Shaping a nanobody against a RAD1 homolog

The target, a RAD1 homolog from Euacanthomorphacea: MPLSTQSQADDEQYVLVASLDNARNLSNILKAITFKDHAIFSATPNGLKVTVEDSKCLQANAFIQAEIFQEFTIRDDLVGFQVNLTVLLDCLNIFGGSTVPGVSTALRMCYKGYGYPLTLFLEEGGVVTVVNIWKFWKCSL

The starting nanobody: QVQLVESGGGLVQAGGSLRLSCAASGFTDDIDVMYWYRQAPGKEREWVAAIFASGNFTEYADSVKGRFTISRDNAKNTVYLQMNSLKPEDTAVYYCYVNARGGYWGQGTQVTVSA

This is the structural model for those sequences.
């Protein structure tokens, strides 16, 4: 059963939906730029940009064109939020990895806007794992 | 109760400058991203600029890069748009926006750039 069909009612609440047939495609991209815990995700109709910056000395950007995603829908002209990359990568590695050749875990990444978590739907073999990631950029309060 | 209040619009000659302000109230102290949008008569609303809570990350539409600067005063929960080298095509109603629970828009402020 495709993930997009089961969550159609919930899709009207999301400002960003991005899906990949293989969650490892995202985790591999993010590993290349994870030199700091937090990143800025910026989604436009053209795709998703992930920006990591450290102490004004280094900035890395990864851009994933909208056409690379199996589903890429935004409800605004730009959707932006902060993500803890360490947490996101841990989730993708724990729940999105498959060691079986030819088998992959599908990913559907969803966001409802300010005050809501980044939600990951990870599917392999008819089993769907739902992971919610809350931002931690103000954890010192 | 959430409110966004824009100010600073007006009439200006081409090549001139204006500074817009957007004061946000009724939010908690963790608004992630604040945005500026604009809508010219007869056109679709378009995104102009965004600033993230850290203040270190900004994004701009291509049509305004190098001319517009977005900034933020987190203590006042206020976002600014400094518009320099204004062109007649910048004429529009400018809106402040926060994407929270279906989105919050200000009432808008008119910017008119005469030739």
């Amino acid at each position: 059963m495709p993930l997009s069909t089961q969550s159609q009612a919930d899709d009207e609440q999301y400002v960003l939906v991005a899906s990949l047939d293989n969650a490892r495609n995202l985790s591999n991209i993010l590993k290349a730029i994870t030199f700091k815990d937090h990143a800025i995700f910026s989604a436009t109709p053209n795709g998703l940009k992930v920006t990591v910056e450290d102490s004004k000395c280094l900035q890395a950007n990864a851009f994933i064109q909208a056409e690379i995603f199996q589903e890429f829908t935004i409800r605004d002209d730009l959707v932006g939020f902060q993500v803890n990359l360490t947490v996101l990568l841990d989730c993708l590695n724990i729940f999105g990895g498959s060691t079986v050749p030819g088998v992959s875990t599908a990913l559907r990444m969803c966001y409802k806007g300010y005050g809501y978590p980044l939600t990951l739907f990870l599917e392999e073999g008819g089993v769907v794992t739902v992971v919610n990631i809350w931002k931690f950029w103000k954890c010192s309060l | 109760q959430v409110q966004l209040v824009e100010s600073g619009g007006g009439l200006v000659q081409a090549g001139g400058s204006l500074r817009l302000s957007c004061a946000a109230s009724g939010f908690t102290d963790d608004i992630d991203v604040m945005y500026w949008y604009r809508q010219a008569p007869g056109k679709e609303r378009e995104w102009v600029a965004a600033i993230f809570a850290s203040g270190n990350f900004t994004e701009y539409a291509d049509s305004v890069k190098g001319r517009f600067t977005i900034s933020r005063d987190n203590a006042k929960n206020t976002v600014y748009l400094q518009m320099n080298s204004l062109k007649p095509e910048d004429t529009a109603v400018y809106y402040c926006y926060v994407n929270a629970r279906g989105g919050y828009w200000g009432q808008g402020t008119q910017v008119t750039v005469s030739a």

The site is mostly strands and loops. The nanobody's CDR2 and nearby framework cover target Ile40, Leu78 and Gly80, while CDR1 and CDR3 meet around target Tyr114. Target Lys49, Lys135 and Lys138 form salt bridges with the binder. Numbering runs sequentially along each chain, without an antibody scheme.

All structures and outcomes here are computed, and no affinity is measured. Each mutant is compared with the parent, the best design up to that point. Changed residues are always the binder's.

1. What happens with leucine in place of Phe27, methionine in place of Tyr35 and serine in place of Ala50? The mutant is expected to be a weaker binder, and its position on the target is uncertain. In the parent, Tyr35 and Ala50 rest against target Leu78, while Phe27 grazes target Tyr114. Trading a ring for a flexible chain and adding a hydroxyl may spoil the nonpolar cover over that leucine.

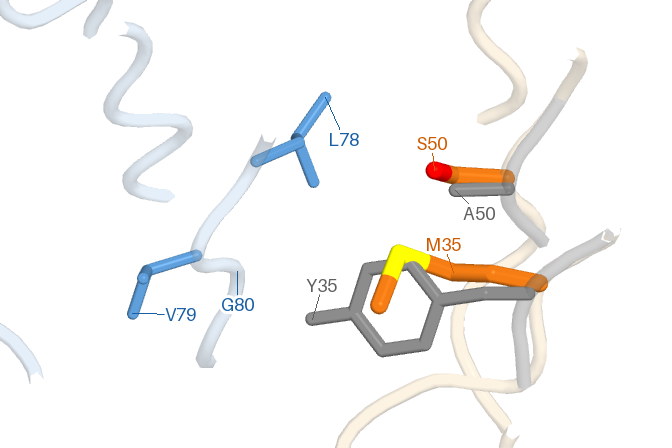
Methionine for Tyr35 and serine for Ala50, overlaid on the parent's pose near target Leu78 and Gly80, with old side chains gray, new ones orange and target residues blue. Only one of the repeated predictions is pictured each time, with dashes for its possible hydrogen bonds; only those that persist from model to model count as bonds in the text.

2. How about leucine in place of Ile31 and aspartate in place of Asn99? Predicted affinity falls, and no reliable pose emerges. Ile31 lies against target Tyr114, and Asn99 hydrogen-bonds to that tyrosine's backbone and to target Asp76. An aspartate here could repel Asp76, though the reshaped side chain at 31 may also matter.

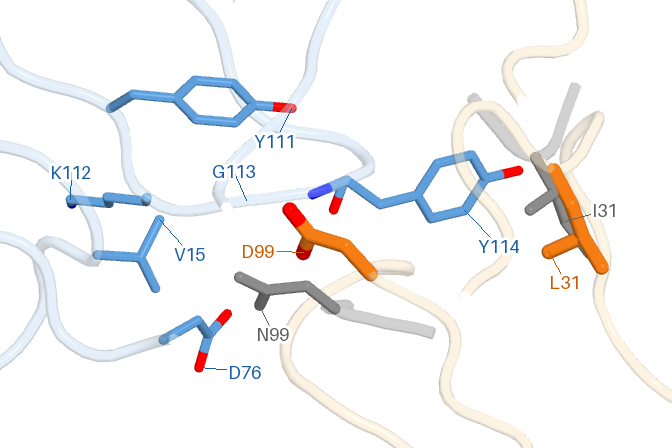
Leucine for Ile31 and aspartate for Asn99, overlaid on the parent's pose near target Asp76 and Tyr114.

3. What do leucine in place of Phe52 and tryptophan in place of Phe57 do? They are predicted to impair binding. The parent's rings share target Ile40, with Phe52 also covering target Gly80 and Phe57 reaching target Thr51 and Glu53. The mutant cannot be placed with confidence, perhaps because leucine covers less surface or tryptophan needs more room.

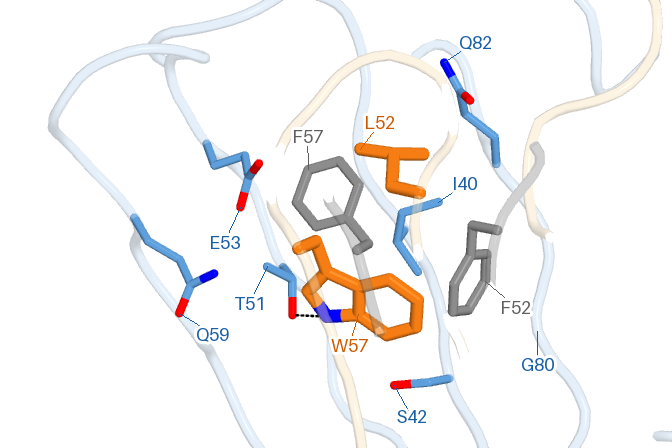
Leucine for Phe52 and tryptophan for Phe57, near target Ile40, Thr51 and Gly80.

4. What follows from serine in place of Ala53, aspartate in place of Ser54 and histidine in place of Phe57? This mutant comes out ahead in the prediction and becomes the parent. Ser53 hydrogen-bonds to target Gln82, which alanine only brushed. Asp54 lightly touches target Ile40 and Gln82, where serine had no stable contact. His57 stays on target Ile40 but gives up the packing against Thr51 and Glu53. More polar side chains may suit this partly polar edge, though no single change can be credited.

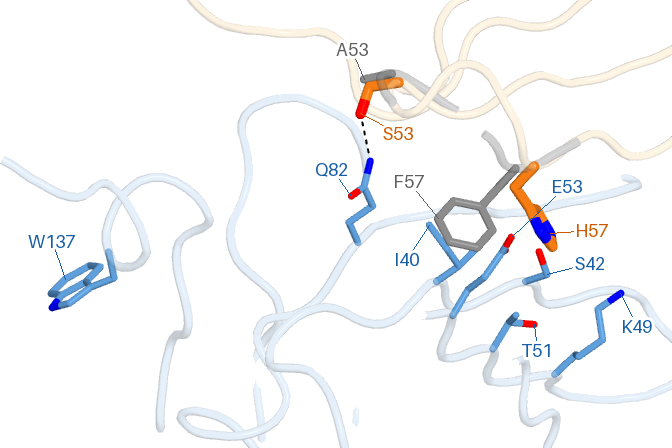
Serine for Ala53 and histidine for Phe57, near target Ile40, Glu53 and Gln82.

5. What comes of asparagine in place of Asp32 and serine in place of Val33? Predicted affinity falls sharply, leaving no dependable pose. Asp32 forms a salt bridge with target Lys135, which neutral asparagine cannot do. Val33 sits on target Gly80, and the smaller, polar serine probably covers that exposed backbone less well.

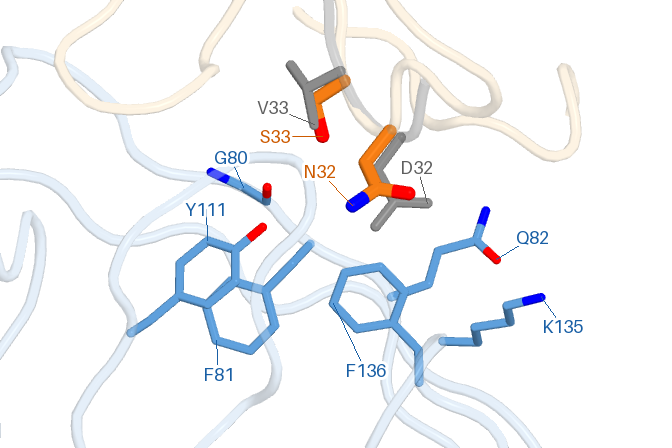
Asparagine for Asp32 and serine for Val33, near target Gly80 and Lys135.

6. And proline in place of Ala50, with glutamate in place of Arg101? The pair is expected to hurt badly, and the binding position is unresolved. Ala50 just reaches target Leu78, while Arg101 leans on target Tyr116. Proline may distort the binder's strand, and glutamate reverses the charge beside an aromatic ring.

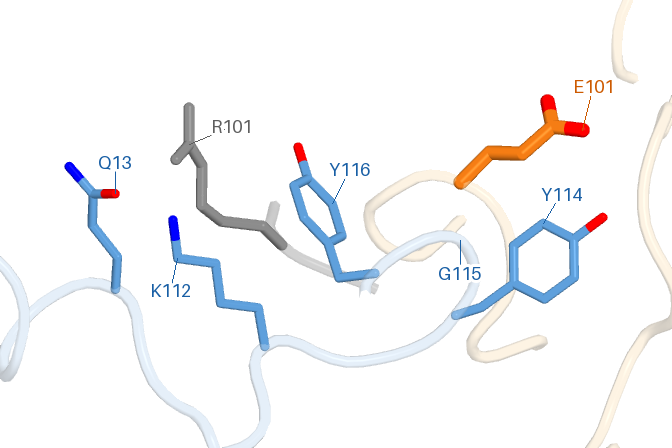
Glutamate for Arg101, overlaid on the parent's pose near target Tyr114 and Tyr116.

7. What is the effect of arginine in place of Asp29 and glycine in place of Ser53? The mutant is expected to be a much stronger binder and takes over as parent. Arg29 keeps the packing and main-chain hydrogen bond to target Tyr114, and also lies against target Gly115 and bonds to its backbone. Gly53 gives up the hydrogen bond to target Gln82.

Elsewhere, binder Tyr37, Tyr97 and Tyr104 settle against target Asp77, Asp76 and Tyr114, respectively. Binder Asp32 stops packing against target Lys135, binder Glu59 leaves target Leu78, and binder Asn99 loses its bond to target Asp76. Arginine's reach may help, but so may this wider resettling.

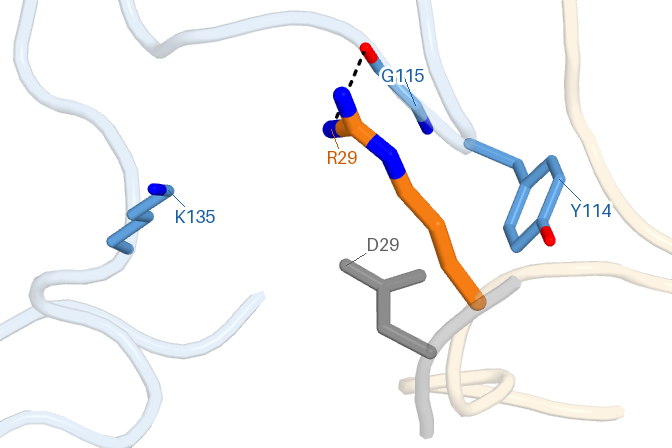
Arginine for Asp29, near target Tyr114, Gly115 and Lys135.

8. How do phenylalanine in place of Asn99 and asparagine in place of Arg101 fare? They come out far behind in the prediction, without a trustworthy pose. Asn99 pairs backbone to backbone with target Tyr114, and Arg101 now rests on target Gln13. A bulky ring may crowd that pairing, while asparagine may be too short to stand in for arginine.

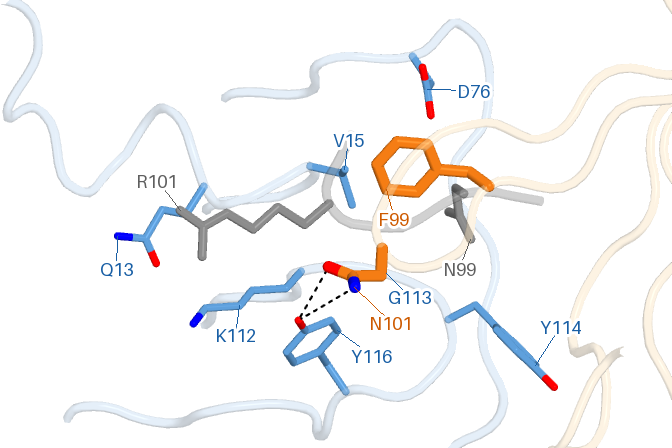
Phenylalanine for Asn99 and asparagine for Arg101, near target Gln13 and Tyr114.

9. What about glutamate in place of Asp30 and arginine in place of Ala50? These changes are predicted to impair binding severely, and the docking becomes uncertain. Asp30 lies against target Lys138, and Ala50 skims target Leu78. Since glutamate keeps its predecessor's charge, the likelier trouble is a long, charged arginine beside the leucine, although the two are not tested apart.

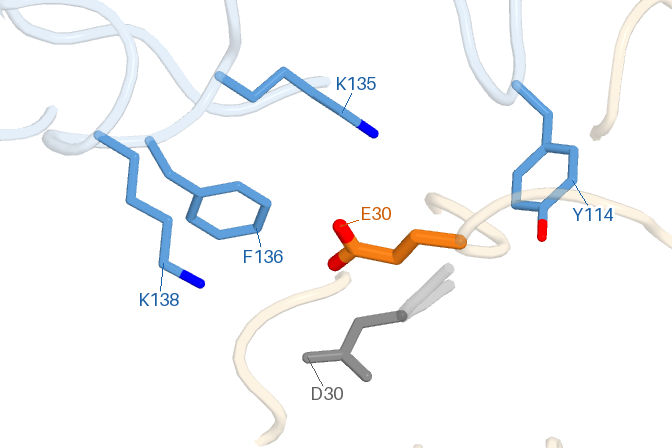
Glutamate for Asp30, near target Lys135 and Lys138.

10. What results from tyrosine in place of Ala100 and histidine in place of Arg101? Predicted affinity drops steeply. Tyr100 still touches target Tyr114 but lacks alanine's main-chain hydrogen bond to target Arg75. His101 trades target Gln13 for packing and a hydrogen bond with target Tyr116. Binder Asp30 gains a main-chain bond to target Tyr114, but binder Tyr104 leaves that ring and binder Arg29 loses its bond to target Gly115. The new contacts apparently do not make up for those displaced.

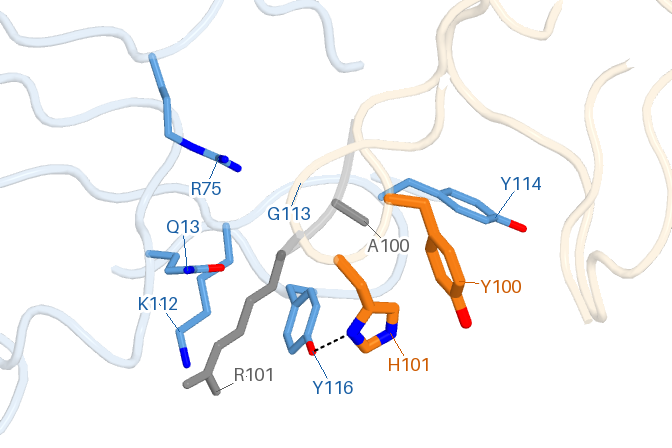
Tyrosine for Ala100 and histidine for Arg101, near target Arg75, Tyr114 and Tyr116.

11. What if the binder has glutamate in place of Arg29, leucine in place of Phe52 and aspartate in place of Ala100? It is expected to be a much weaker binder, with no clear placement. Arg29 and Ala100 both contact target Tyr114, and Phe52 spans target Ile40, Gly80 and Gln82. Acids may be poorly suited to the tyrosine's surroundings, and leucine lacks the ring's broad face.

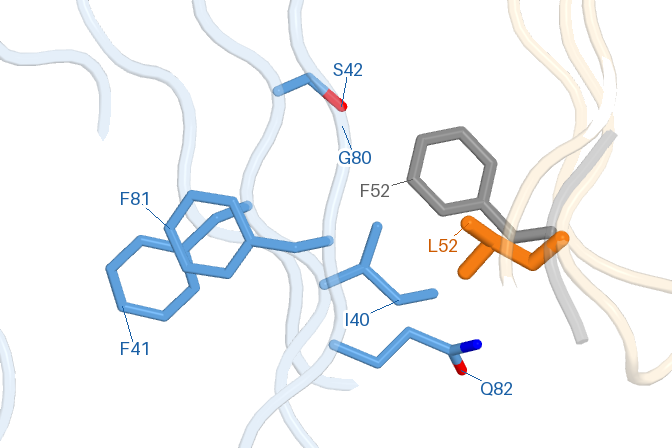
Leucine for Phe52, overlaid on the parent's pose near target Ile40, Gly80 and Gln82.

12. Where do threonine in place of Asn99 and arginine in place of Gly102 lead? They are predicted to improve binding, and this mutant is the new parent. Thr99 preserves the backbone pairing with target Tyr114 and adds packing against target Val15 and Gly113. Arg102, like the glycine, hardly touches target Arg75, but binder Arg101 gains a main-chain bond to it. Threonine's compact, branched shape plausibly suits this spot, though its share of the gain is not isolated.

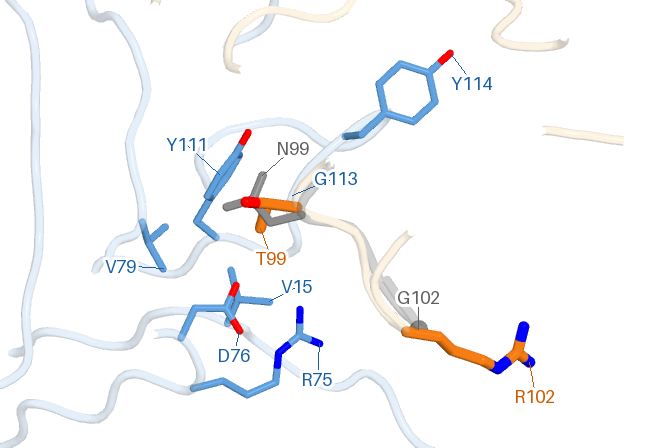
Threonine for Asn99 and arginine for Gly102, near target Val15, Arg75 and Tyr114.

13. What do aspartate in place of Arg29, leucine in place of His57 and tyrosine in place of Arg101 bring? Predicted affinity falls a long way, and the pose is in doubt. In this parent, Arg29 bonds to target Tyr114 and Gly115, His57 to target Glu53, and Arg101 through its backbone to target Arg75 and Lys112. Leucine cannot make histidine's hydrogen bond, and replacing the arginines may unsettle both loops.

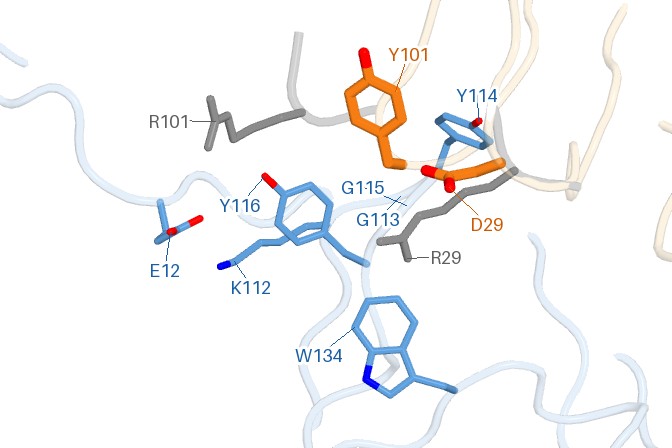
Aspartate for Arg29 and tyrosine for Arg101, overlaid on the parent's pose near target Lys112, Tyr114 and Gly115.

14. How does the binder do with leucine in place of Phe27, arginine in place of Tyr35 and glycine in place of Val98? It comes out far behind in the prediction, with no settled orientation. Phe27 and Val98 both press on target Tyr114, so shrinking them probably loosens its enclosure. Tyr35 covers target Leu78 and hydrogen-bonds to the backbone of target Gly80, a double role that arginine may fill poorly.

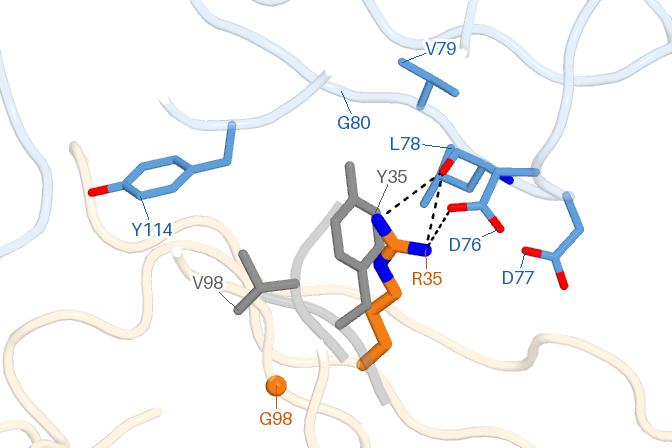
Arginine for Tyr35 and glycine for Val98, near target Leu78, Gly80 and Tyr114.

15. What about asparagine in place of Asp32 together with arginine in place of Tyr35? This combination is expected to hurt greatly, and yields no credible pose. Asp32 now hydrogen-bonds to the side chain and backbone of target Gln82 and rests against target Trp137. Asparagine swaps an acceptor oxygen for a donor group, possibly upsetting those bonds, while arginine again puts a charge beside target Leu78.

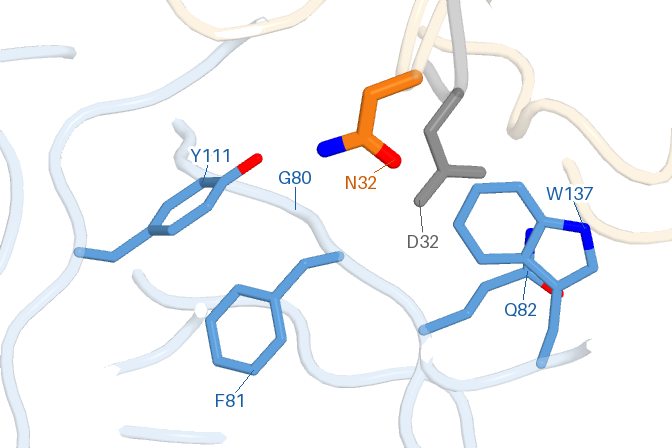
Asparagine for Asp32, overlaid on the parent's pose near target Gln82 and Trp137.

16. What happens with methionine in place of His57, glutamine in place of Ala100 and aspartate in place of Arg101? A large fall in affinity is predicted, and the arrangement of the complex is unclear. Methionine lacks the donor that His57 offers target Glu53. Ala100 and Arg101 bond to target Arg75 through their main chains, so those contacts do not directly explain a side-chain preference. The loop's shape may be what suffers.

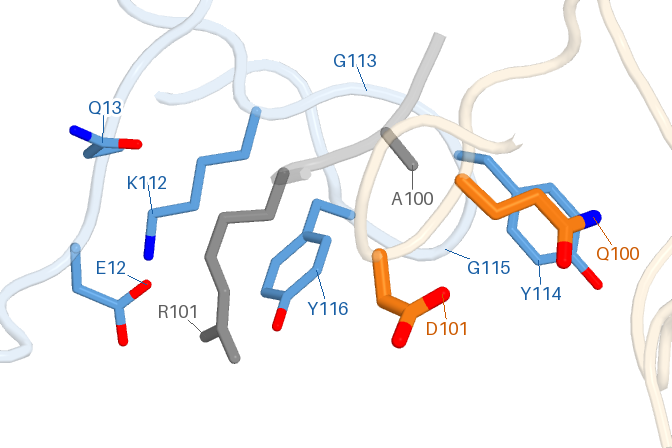
Glutamine for Ala100 and aspartate for Arg101, overlaid on the parent's pose near target Lys112, Tyr114 and Tyr116.

17. What comes of aspartate in place of Tyr35 and tyrosine in place of Phe52? The changes are predicted to impair binding heavily, and no convincing pose is found. Aspartate is short and charged, probably a poor cover for target Leu78. Phe52 fits against target Ile40, Gly80, Phe81 and Gln82, where an extra hydroxyl may lack room.

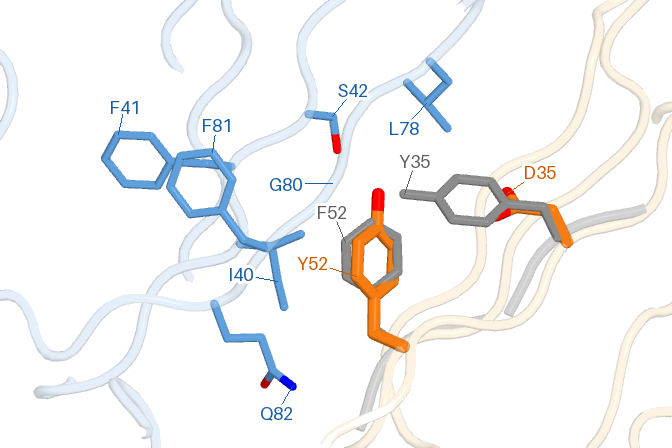
Aspartate for Tyr35 and tyrosine for Phe52, overlaid on the parent's pose near target Ile40, Leu78 and Gly80.

18. And asparagine in place of Phe27, with alanine in place of Phe52? This mutant is expected to be a far weaker binder, and where it would sit is uncertain. It removes one ring from target Tyr114 and another from the patch around target Ile40 and Gly80. The small replacements likely leave both surfaces underpacked.

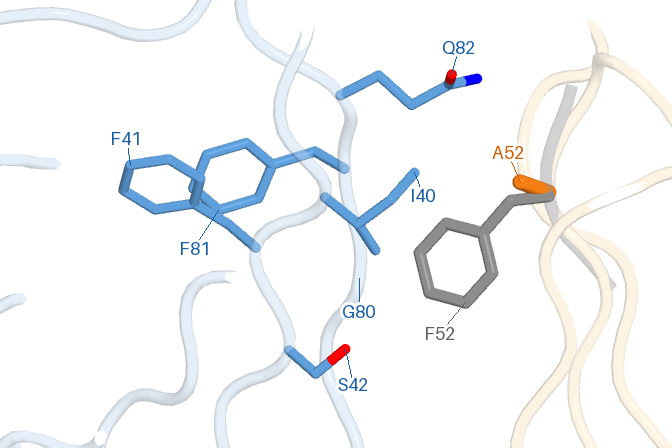
Alanine for Phe52, overlaid on the parent's pose near target Ile40, Gly80 and Phe81.

The best design overall is mutant 12, which carries Arg29, Gly53, Asp54, His57, Thr99 and Arg102. It has a confidently modelled interface and comes out far ahead of the starting nanobody in the prediction.

Its sequence: QVQLVESGGGLVQAGGSLRLSCAASGFTRDIDVMYWYRQAPGKEREWVAAIFGDGNHTEYADSVKGRFTISRDNAKNTVYLQMNSLKPEDTAVYYCYVTARRGYWGQGTQVTVSA

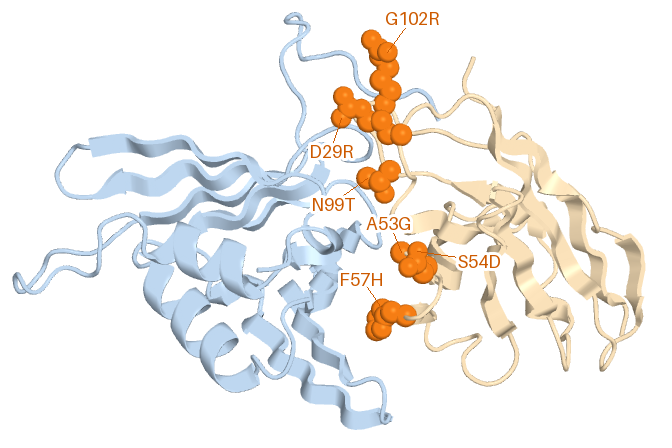
The whole final complex, with the target pale blue, the binder pale orange and side chains that differ from the start as orange spheres.

What does this target want from a binder? Because changes come in groups, each preference is an inference. The predictions favor enclosing target Tyr114 with aromatic and nonpolar side chains, here binder Phe27, Ile31, Val98 and Tyr104. They favor a long arginine at 29 reaching target Gly115, and a compact threonine at 99 whose backbone pairs with target Tyr114. Binder Ala100 and Arg101 extend the main-chain bonding to target Arg75 and Lys112.

Across target Ile40, Leu78 and Gly80, the predictions favor the rings of binder Tyr35, Trp47 and Phe52, with valine at 33 and a small alanine at 50. At the polar edges, binder His57 bonds to target Glu53, while binder Asp30, Asp32 and Glu59 meet target Lys138, Gln82 and Lys49, respectively.

The changes to avoid, on these predictions, are shrinking the rings at 27, 35 and 52, putting charge beside target Leu78, removing the acid at 32, enlarging Ala100, replacing Arg101, and placing acids at 29 or 99.